# Side-chain substitutions in a minibinder for a P-II family nitrogen regulator

The target was a P-II family nitrogen regulator: MTTQKIEAIIRVSALELVEEALKNAGVSGLTISRVRGYGAYRNYFRDDWTHRYARLEIFTSRAREIADLIVDSAHTGQAGDGIVAIEPVDEVIRIKTRDGFQSGED

The starting minibinder was: SEEDNFDVFLIEDEETGKRALIVYQKNAKASKGLISVKLVEENGKLSYVLPEDVEEFMKRLGISESTLEKLIKKKVAEVQKDLFDN

The predicted pose of the binder on its target:
Amino acid sequence: MTTQKIEAIIRVSALELVEEALKNAGVSGLTISRVRGYGAYRNYFRDDWTHRYARLEIFTSRAREIADLIVDSAHTGQAGDGIVAIEPVDEVIRIKTRDGFQSGED
Amino acid sequence: SEEDNFDVFLIEDEETGKRALIVYQKNAKASKGLISVKLVEENGKLSYVLPEDVEEFMKRLGISESTLEKLIKKKVAEVQKDLFDN
């Protein structure tokens, strides 16, 4: 298995459900930041142009499985549900141990 | 056209206020990466800065340079009008 990076941008309203699903799947290396967003799936005006989103970053050897979990947990079927991307990474090094992921760590 | 396979999402980091355009594949369950294009505002006028590794991300997404710049410029013009001119 190869370690990859998942980037997801999801509605804040979906964050709790997604976090619980990731916890239940054994994902512990999750970084969350808050962003405001608008795009082709949103009308944007200055008074109501922003929607609150969370940006998630996950490094995992189970990228397809975890990406599918995020999509399924955040899905409403309406415009503005968000996006998930899977990216390769050359190497992931843990600062504490100064080596890569061990088998079974995601 | 090639443009129809991609979309652009504007984000603003709530902590820093920094803005970026996120270019991604819109017709896939998961995009094969993202291109993050930094926006810079000066005196009410937007400009953008391509990442130094943009060519690698263009290859992953399967997007040409001309299509990428067209999408970015179109989105920048929209944001300029909506946030600074109106």

All structures and binding changes described here were computed, not measured.

1. The binder's Leu83Asp mutant looked like a step backward in predicted binding. Leu83, in the second helix, had rested against target Trp49, whereas the aspartate variant could not be placed reliably. A short, charged side chain probably suited this spot less than a hydrophobic one. The starting design was kept.

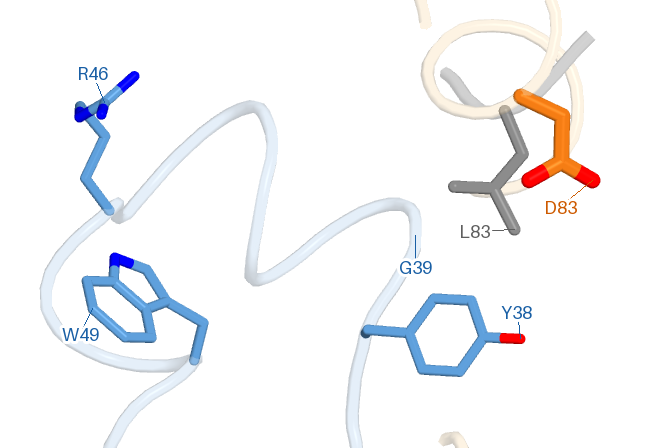
Leu83Asp near target Tyr38 and Trp49, with the old side chain gray, the new one orange and target residues blue. These views use one predicted model apiece and draw its polar contacts as dashes; the description keeps to bonds found in a majority of the models.

2. With Phe9Arg and Glu12Leu, the binder was predicted to bind far less strongly, and both were dropped. In the first strand, Phe9 had nestled among target Ile9, Gly37, Tyr38, Gly39, Tyr41 and Tyr53, while Glu12 made a backbone hydrogen bond with target Arg36. No trustworthy arrangement emerged for the variant. Putting a charge in that aromatic-rich site was a likely cost, although neither substitution was tested alone.

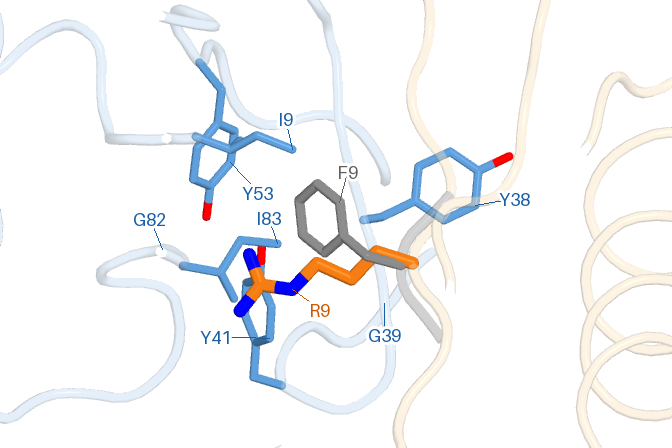
Phe9Arg, laid onto the earlier design's pose, among target Ile9, Tyr38, Tyr41 and Tyr53.

3. Checked in silico, Lys75Phe looked like a wash and was not kept. Lys75, in the second helix, had only grazed target Gly39 and Tyr44, and phenylalanine found no lasting partner. There was apparently little to lose here, and the ring added nothing.

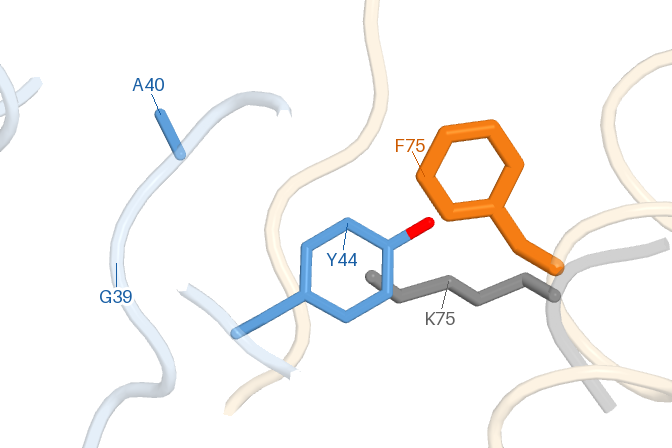
Lys75Phe with target Gly39, Ala40 and Tyr44.

4. In the mutant carrying Lys29Ser and Asp82Pro, predicted binding was diminished. The binder's loop residue Lys29 had touched target Val71 and formed salt bridges with target Asp68 and Asp72, while binder Asp82 lay against target Tyr44. The variant's placement was uncertain. Serine removed a complementary charge and proline may have disturbed the second helix, so either could have been responsible. Neither was retained.

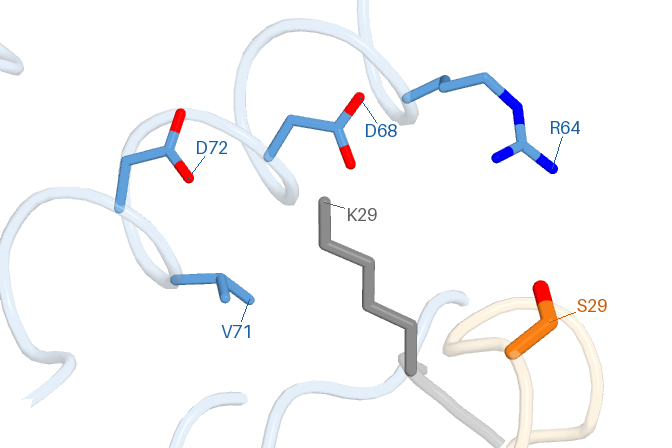
Lys29Ser with target Asp68, Val71 and Asp72.

5. The Ala30Val substitution greatly enhanced predicted affinity for the target. Alanine at this loop position had touched target Val84 and Ile86; valine kept both and also reached target Ala67 and Ala85. Its two extra methyl groups probably filled a hydrophobic hollow between the target's helix and strand. This became the best design so far.

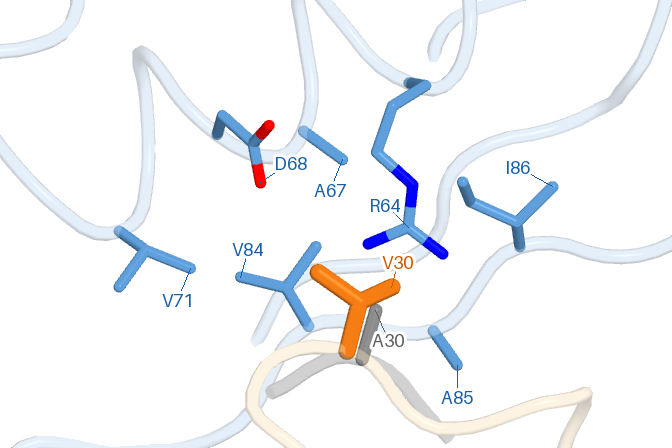
Ala30Val with target Ala67, Val84, Ala85 and Ile86.

6. The mutant combining Tyr24Gln and Arg60Phe looked like a large step backward in predicted binding and was discarded. Tyr24, in the second strand, had leaned on target Ile83, and Arg60, in the first helix, on target Pro88. Losing the tyrosine ring may have removed useful nonpolar contact, but the new complex was too uncertain to interpret, and the two effects could not be separated.

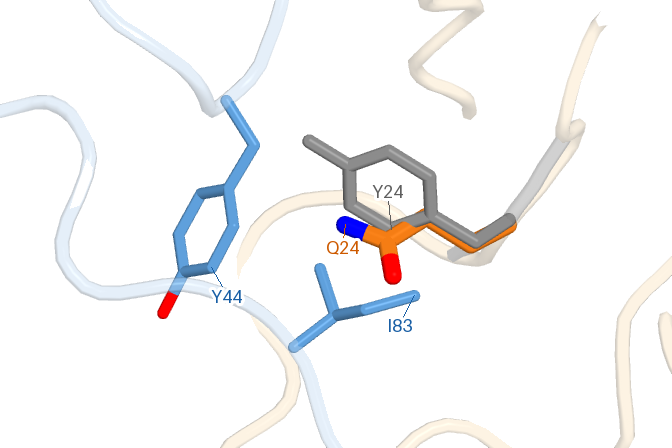
Tyr24Gln with target Tyr44 and Ile83.

7. Edited by Leu10Val, the binder was expected to bind about as strongly. Both residues, in the first strand, lay against target Tyr38 and shared a backbone hydrogen bond with it. Such a bond uses no side-chain atoms, which may explain why a smaller residue was tolerated. Leucine stayed.

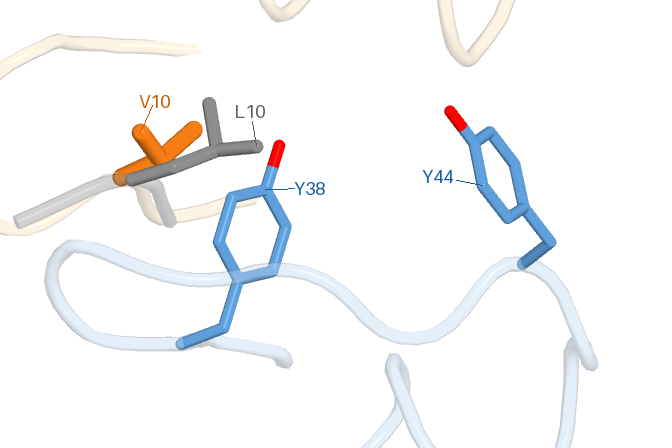
Leu10Val with target Tyr38 and Tyr44.

8. Checked in silico, Val30Ala with Leu34Tyr looked like a severe downgrade and was rejected. The first substitution undid the gain of design 5. The second replaced a loop leucine that had contacted target Glu7 and Ala85 and hydrogen-bonded through its backbone to target Glu87. The variant had no dependable modelled position. Losing valine might have been enough to explain the decline, so tyrosine's own effect remained unknown.

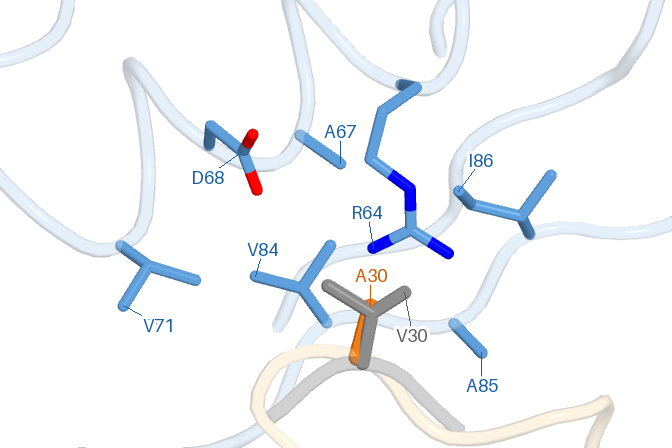
Val30Ala with target Ala67, Val84, Ala85 and Ile86.

9. In the Glu78Gln mutant, predicted binding was essentially preserved. Glu78, in the second helix, had rested on target Tyr41, while glutamine merely brushed target Tyr44. The two side chains are similar in size, and neither the charge nor the shifted contact seemed to matter much. Glutamate was retained.

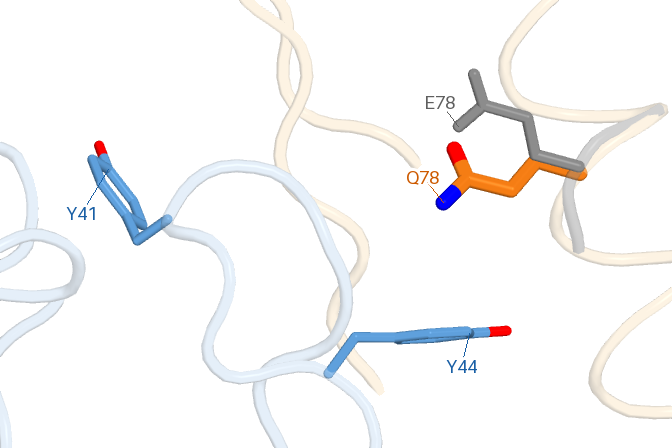
Glu78Gln with target Tyr41 and Tyr44.

10. The Asp82Met substitution was roughly neutral for predicted affinity. In the best design so far, this second-helix aspartate had no persistent target partner, whereas methionine reached target Tyr44 and Trp49. Methionine generally suits aromatic neighbors, so the contacts did not explain the lack of gain. It was not carried forward.

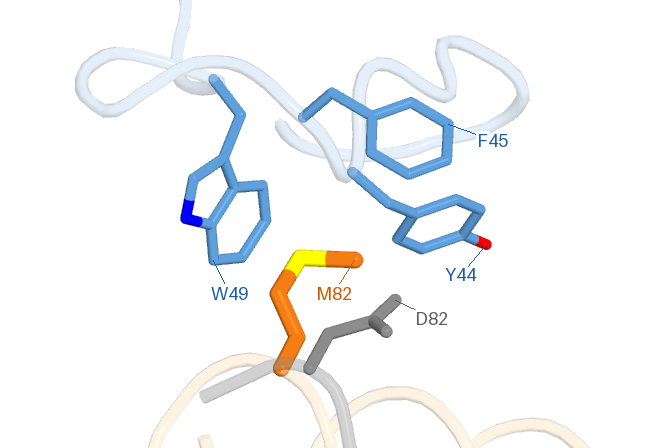
Asp82Met with target Tyr44, Phe45 and Trp49.

11. The mutant combining Ala20Leu and Lys29Arg looked like an improvement in predicted binding. In the second strand, Leu20 lightly touched target Arg55, where alanine had made no stable contact. Arg29 kept lysine's salt bridges to target Asp68 and Asp72 and its contact with target Val71. Elsewhere, binder Ile11 gained contact with target Ile9. Arginine's broader charged group or leucine's added bulk may have helped, but neither could be credited alone. Both joined Val30 in the best design so far.

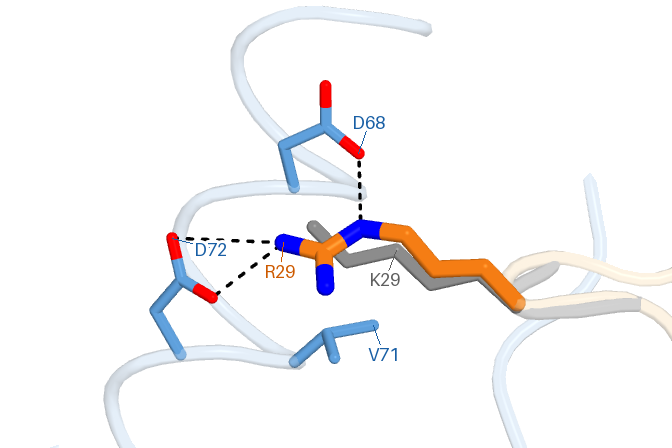
Lys29Arg with target Asp68, Val71 and Asp72.

12. When this updated binder received Glu78Gln, it was predicted to bind about as strongly. This time Glu78 had formed a salt bridge with target Arg42, which glutamine exchanged for contact with target Tyr41. The bridge apparently contributed little, as often happens when water competes for charged groups. Glutamate again stayed.

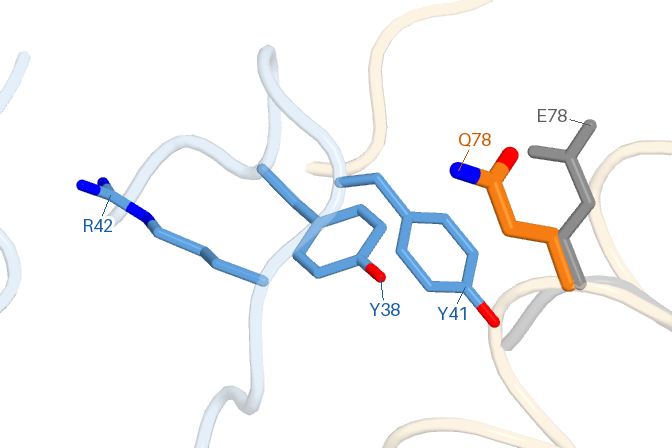
Glu78Gln with target Tyr38, Tyr41 and Arg42.

13. Checked in silico, Leu34Arg looked like a major downgrade and was dropped. Arginine kept this loop position's contacts with target Glu7 and Ala85 and added salt bridges to target Glu7 and Glu87. However, it also approached the target's positively charged Lys5 and Arg55, and binder Glu14 lost its backbone hydrogen bond with target Arg34. Repulsion and the cost of partly burying a charge plausibly outweighed the new bridges.

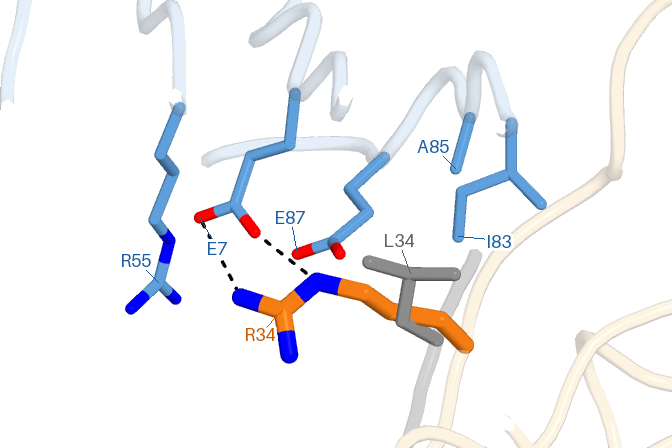
Leu34Arg with target Glu7, Arg55, Ala85 and Glu87.

14. In the Val30Tyr mutant, predicted binding was diminished. Tyrosine reached target Val71 and hydrogen-bonded to target Asp68, but gave up valine's contacts with target Arg64 and Ala85. Nearby, binder Leu34 gained contact with target Ile83, while binder Gly33 lost its backbone hydrogen bond with target Ile86. The ring was probably too large for the hollow and displaced the loop, so valine remained.

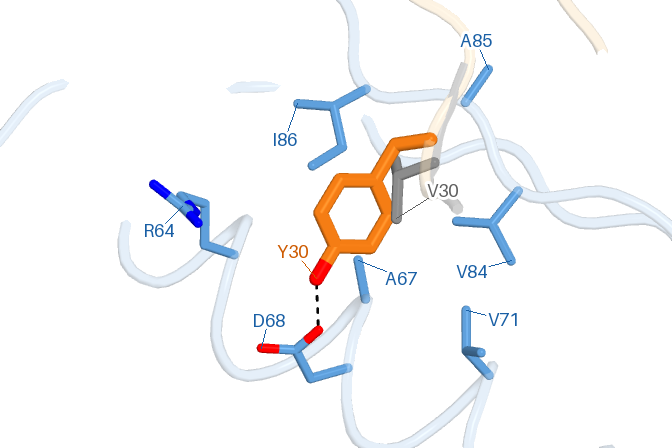
Val30Tyr with target Ala67, Asp68, Val71, Val84 and Ile86.

15. The paired substitutions Ser31Gln and Ser36Asp reduced predicted affinity and were not kept. In the loop, Gln31 preserved the backbone hydrogen bonds with target Val84 and Ile86 and added packing against Val84. In the third strand, where Ser36 had lacked a regular partner, aspartate formed a salt bridge with target Arg55 but sat near the like-charged target Glu7. Binder Phe9 and Leu34 gained contact with target Ile83, yet binder Phe9, Ile11 and Val30 lost target Tyr53, Ile9 and Val84, respectively. Repulsion or this rearrangement may have hurt; neither substitution was isolated.

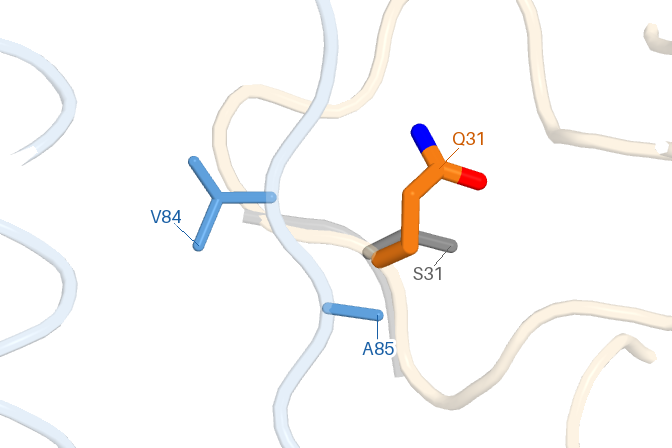
Ser31Gln with target Val84 and Ala85.

16. The Lys32Ile mutant honestly looked like a wash in the predictions. This loop lysine had skimmed target Ile86, and isoleucine made only glancing contact with target Arg64 and Ile86. Binder Lys75 gained a hydrogen bond to the backbone of target Gly39, while binder Glu14 lost contact with target Arg36. Position 32 seemed too peripheral to reward a hydrophobic residue, and lysine stayed.

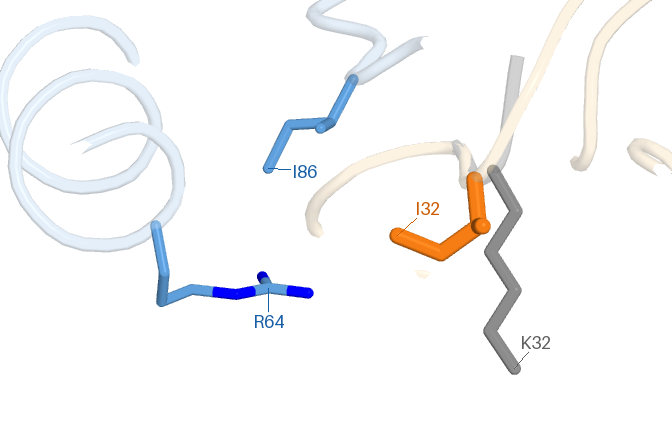
Lys32Ile with target Arg64 and Ile86.

17. With Leu83Ile, the binder was expected to bind about as strongly, and leucine was kept. In this background, neither second-helix residue held a lasting target contact. Alongside design 1, this suggested that the position tolerated another hydrophobic residue better than aspartate, although the backgrounds differed.

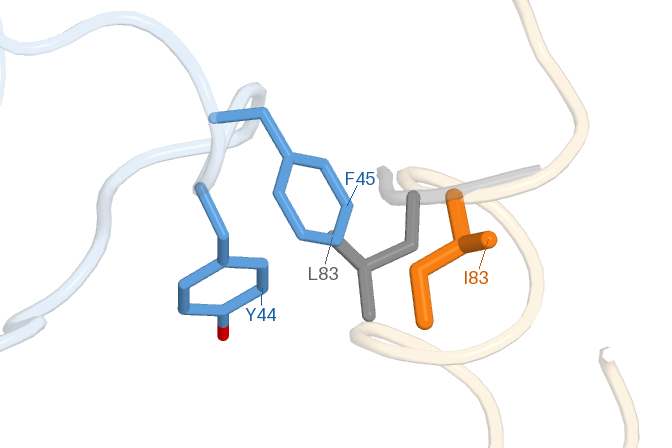
Leu83Ile with target Tyr44 and Phe45.

18. Checked in silico, Leu10Phe looked like an upgrade and was adopted. Phenylalanine kept the first strand's backbone hydrogen bond and side-chain contact with target Tyr38, and also covered target Gly37. In the binder's second helix, Lys75 gained a hydrogen bond to the backbone of target Gly39, and Asp82 gained one to target Tyr38. A flat ring probably fitted this glycine and tyrosine surface better than leucine or valine had.

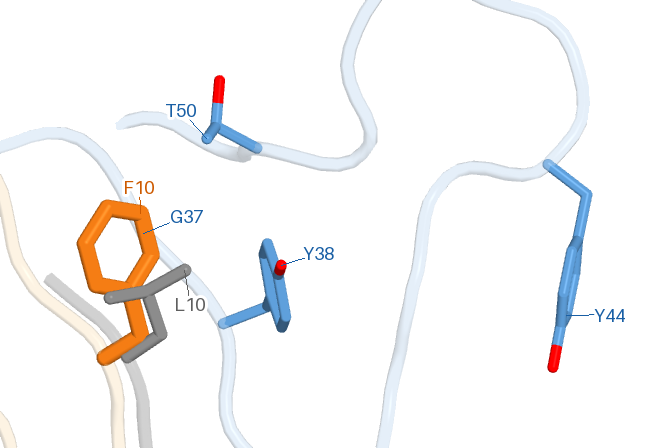
Leu10Phe with target Gly37, Tyr38, Tyr44 and Thr50.

Design 18 was the best overall. It carried Leu10Phe, Ala20Leu, Lys29Arg and Ala30Val, had a confidently modelled interface, and was predicted to bind far better than the start.

Its sequence was: SEEDNFDVFFIEDEETGKRLLIVYQKNARVSKGLISVKLVEENGKLSYVLPEDVEEFMKRLGISESTLEKLIKKKVAEVQKDLFDN

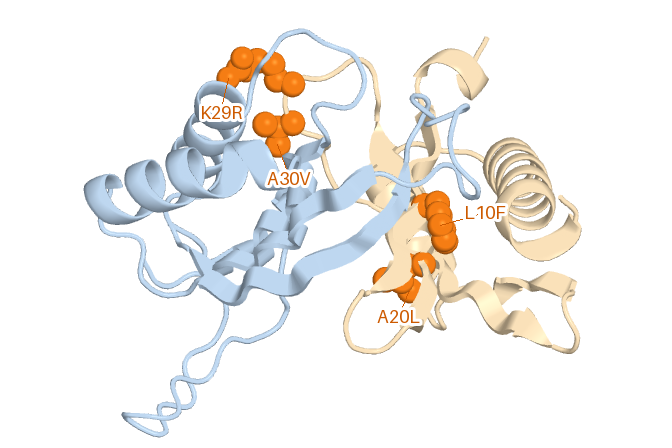
The whole final complex, with the target pale blue, the binder pale orange and side chains that differ from the start as orange spheres.

The predictions favored a binder that paired its backbone with two target strands and supported each pairing with well-fitted nonpolar side chains. Along target Arg34 to Tyr38, binder positions 10, 12 and 14 supplied the backbone hydrogen bonds. An aromatic ring was preferred at binder position 10, flanked by hydrophobic Phe9 and Ile11. Along target Val84 to Ile86, binder Ser31 and Gly33 supplied the bonds. Here valine suited binder position 30 better than smaller alanine or larger tyrosine, and leucine suited position 34 far better than arginine.

The favored designs also kept a positive residue at position 29 facing target Asp68 and Asp72, Tyr24 against target Ile83, and Arg60 against target Pro88, although these positions, like 9 and 20, were varied only in pairs. The predictions argued against aspartate at binder position 83 and against adding charge beside the target's mixed Glu7 and Arg55 patch, even where a salt bridge formed. The single substitutions tried at binder positions 32, 75, 78 and 82 made little predicted difference.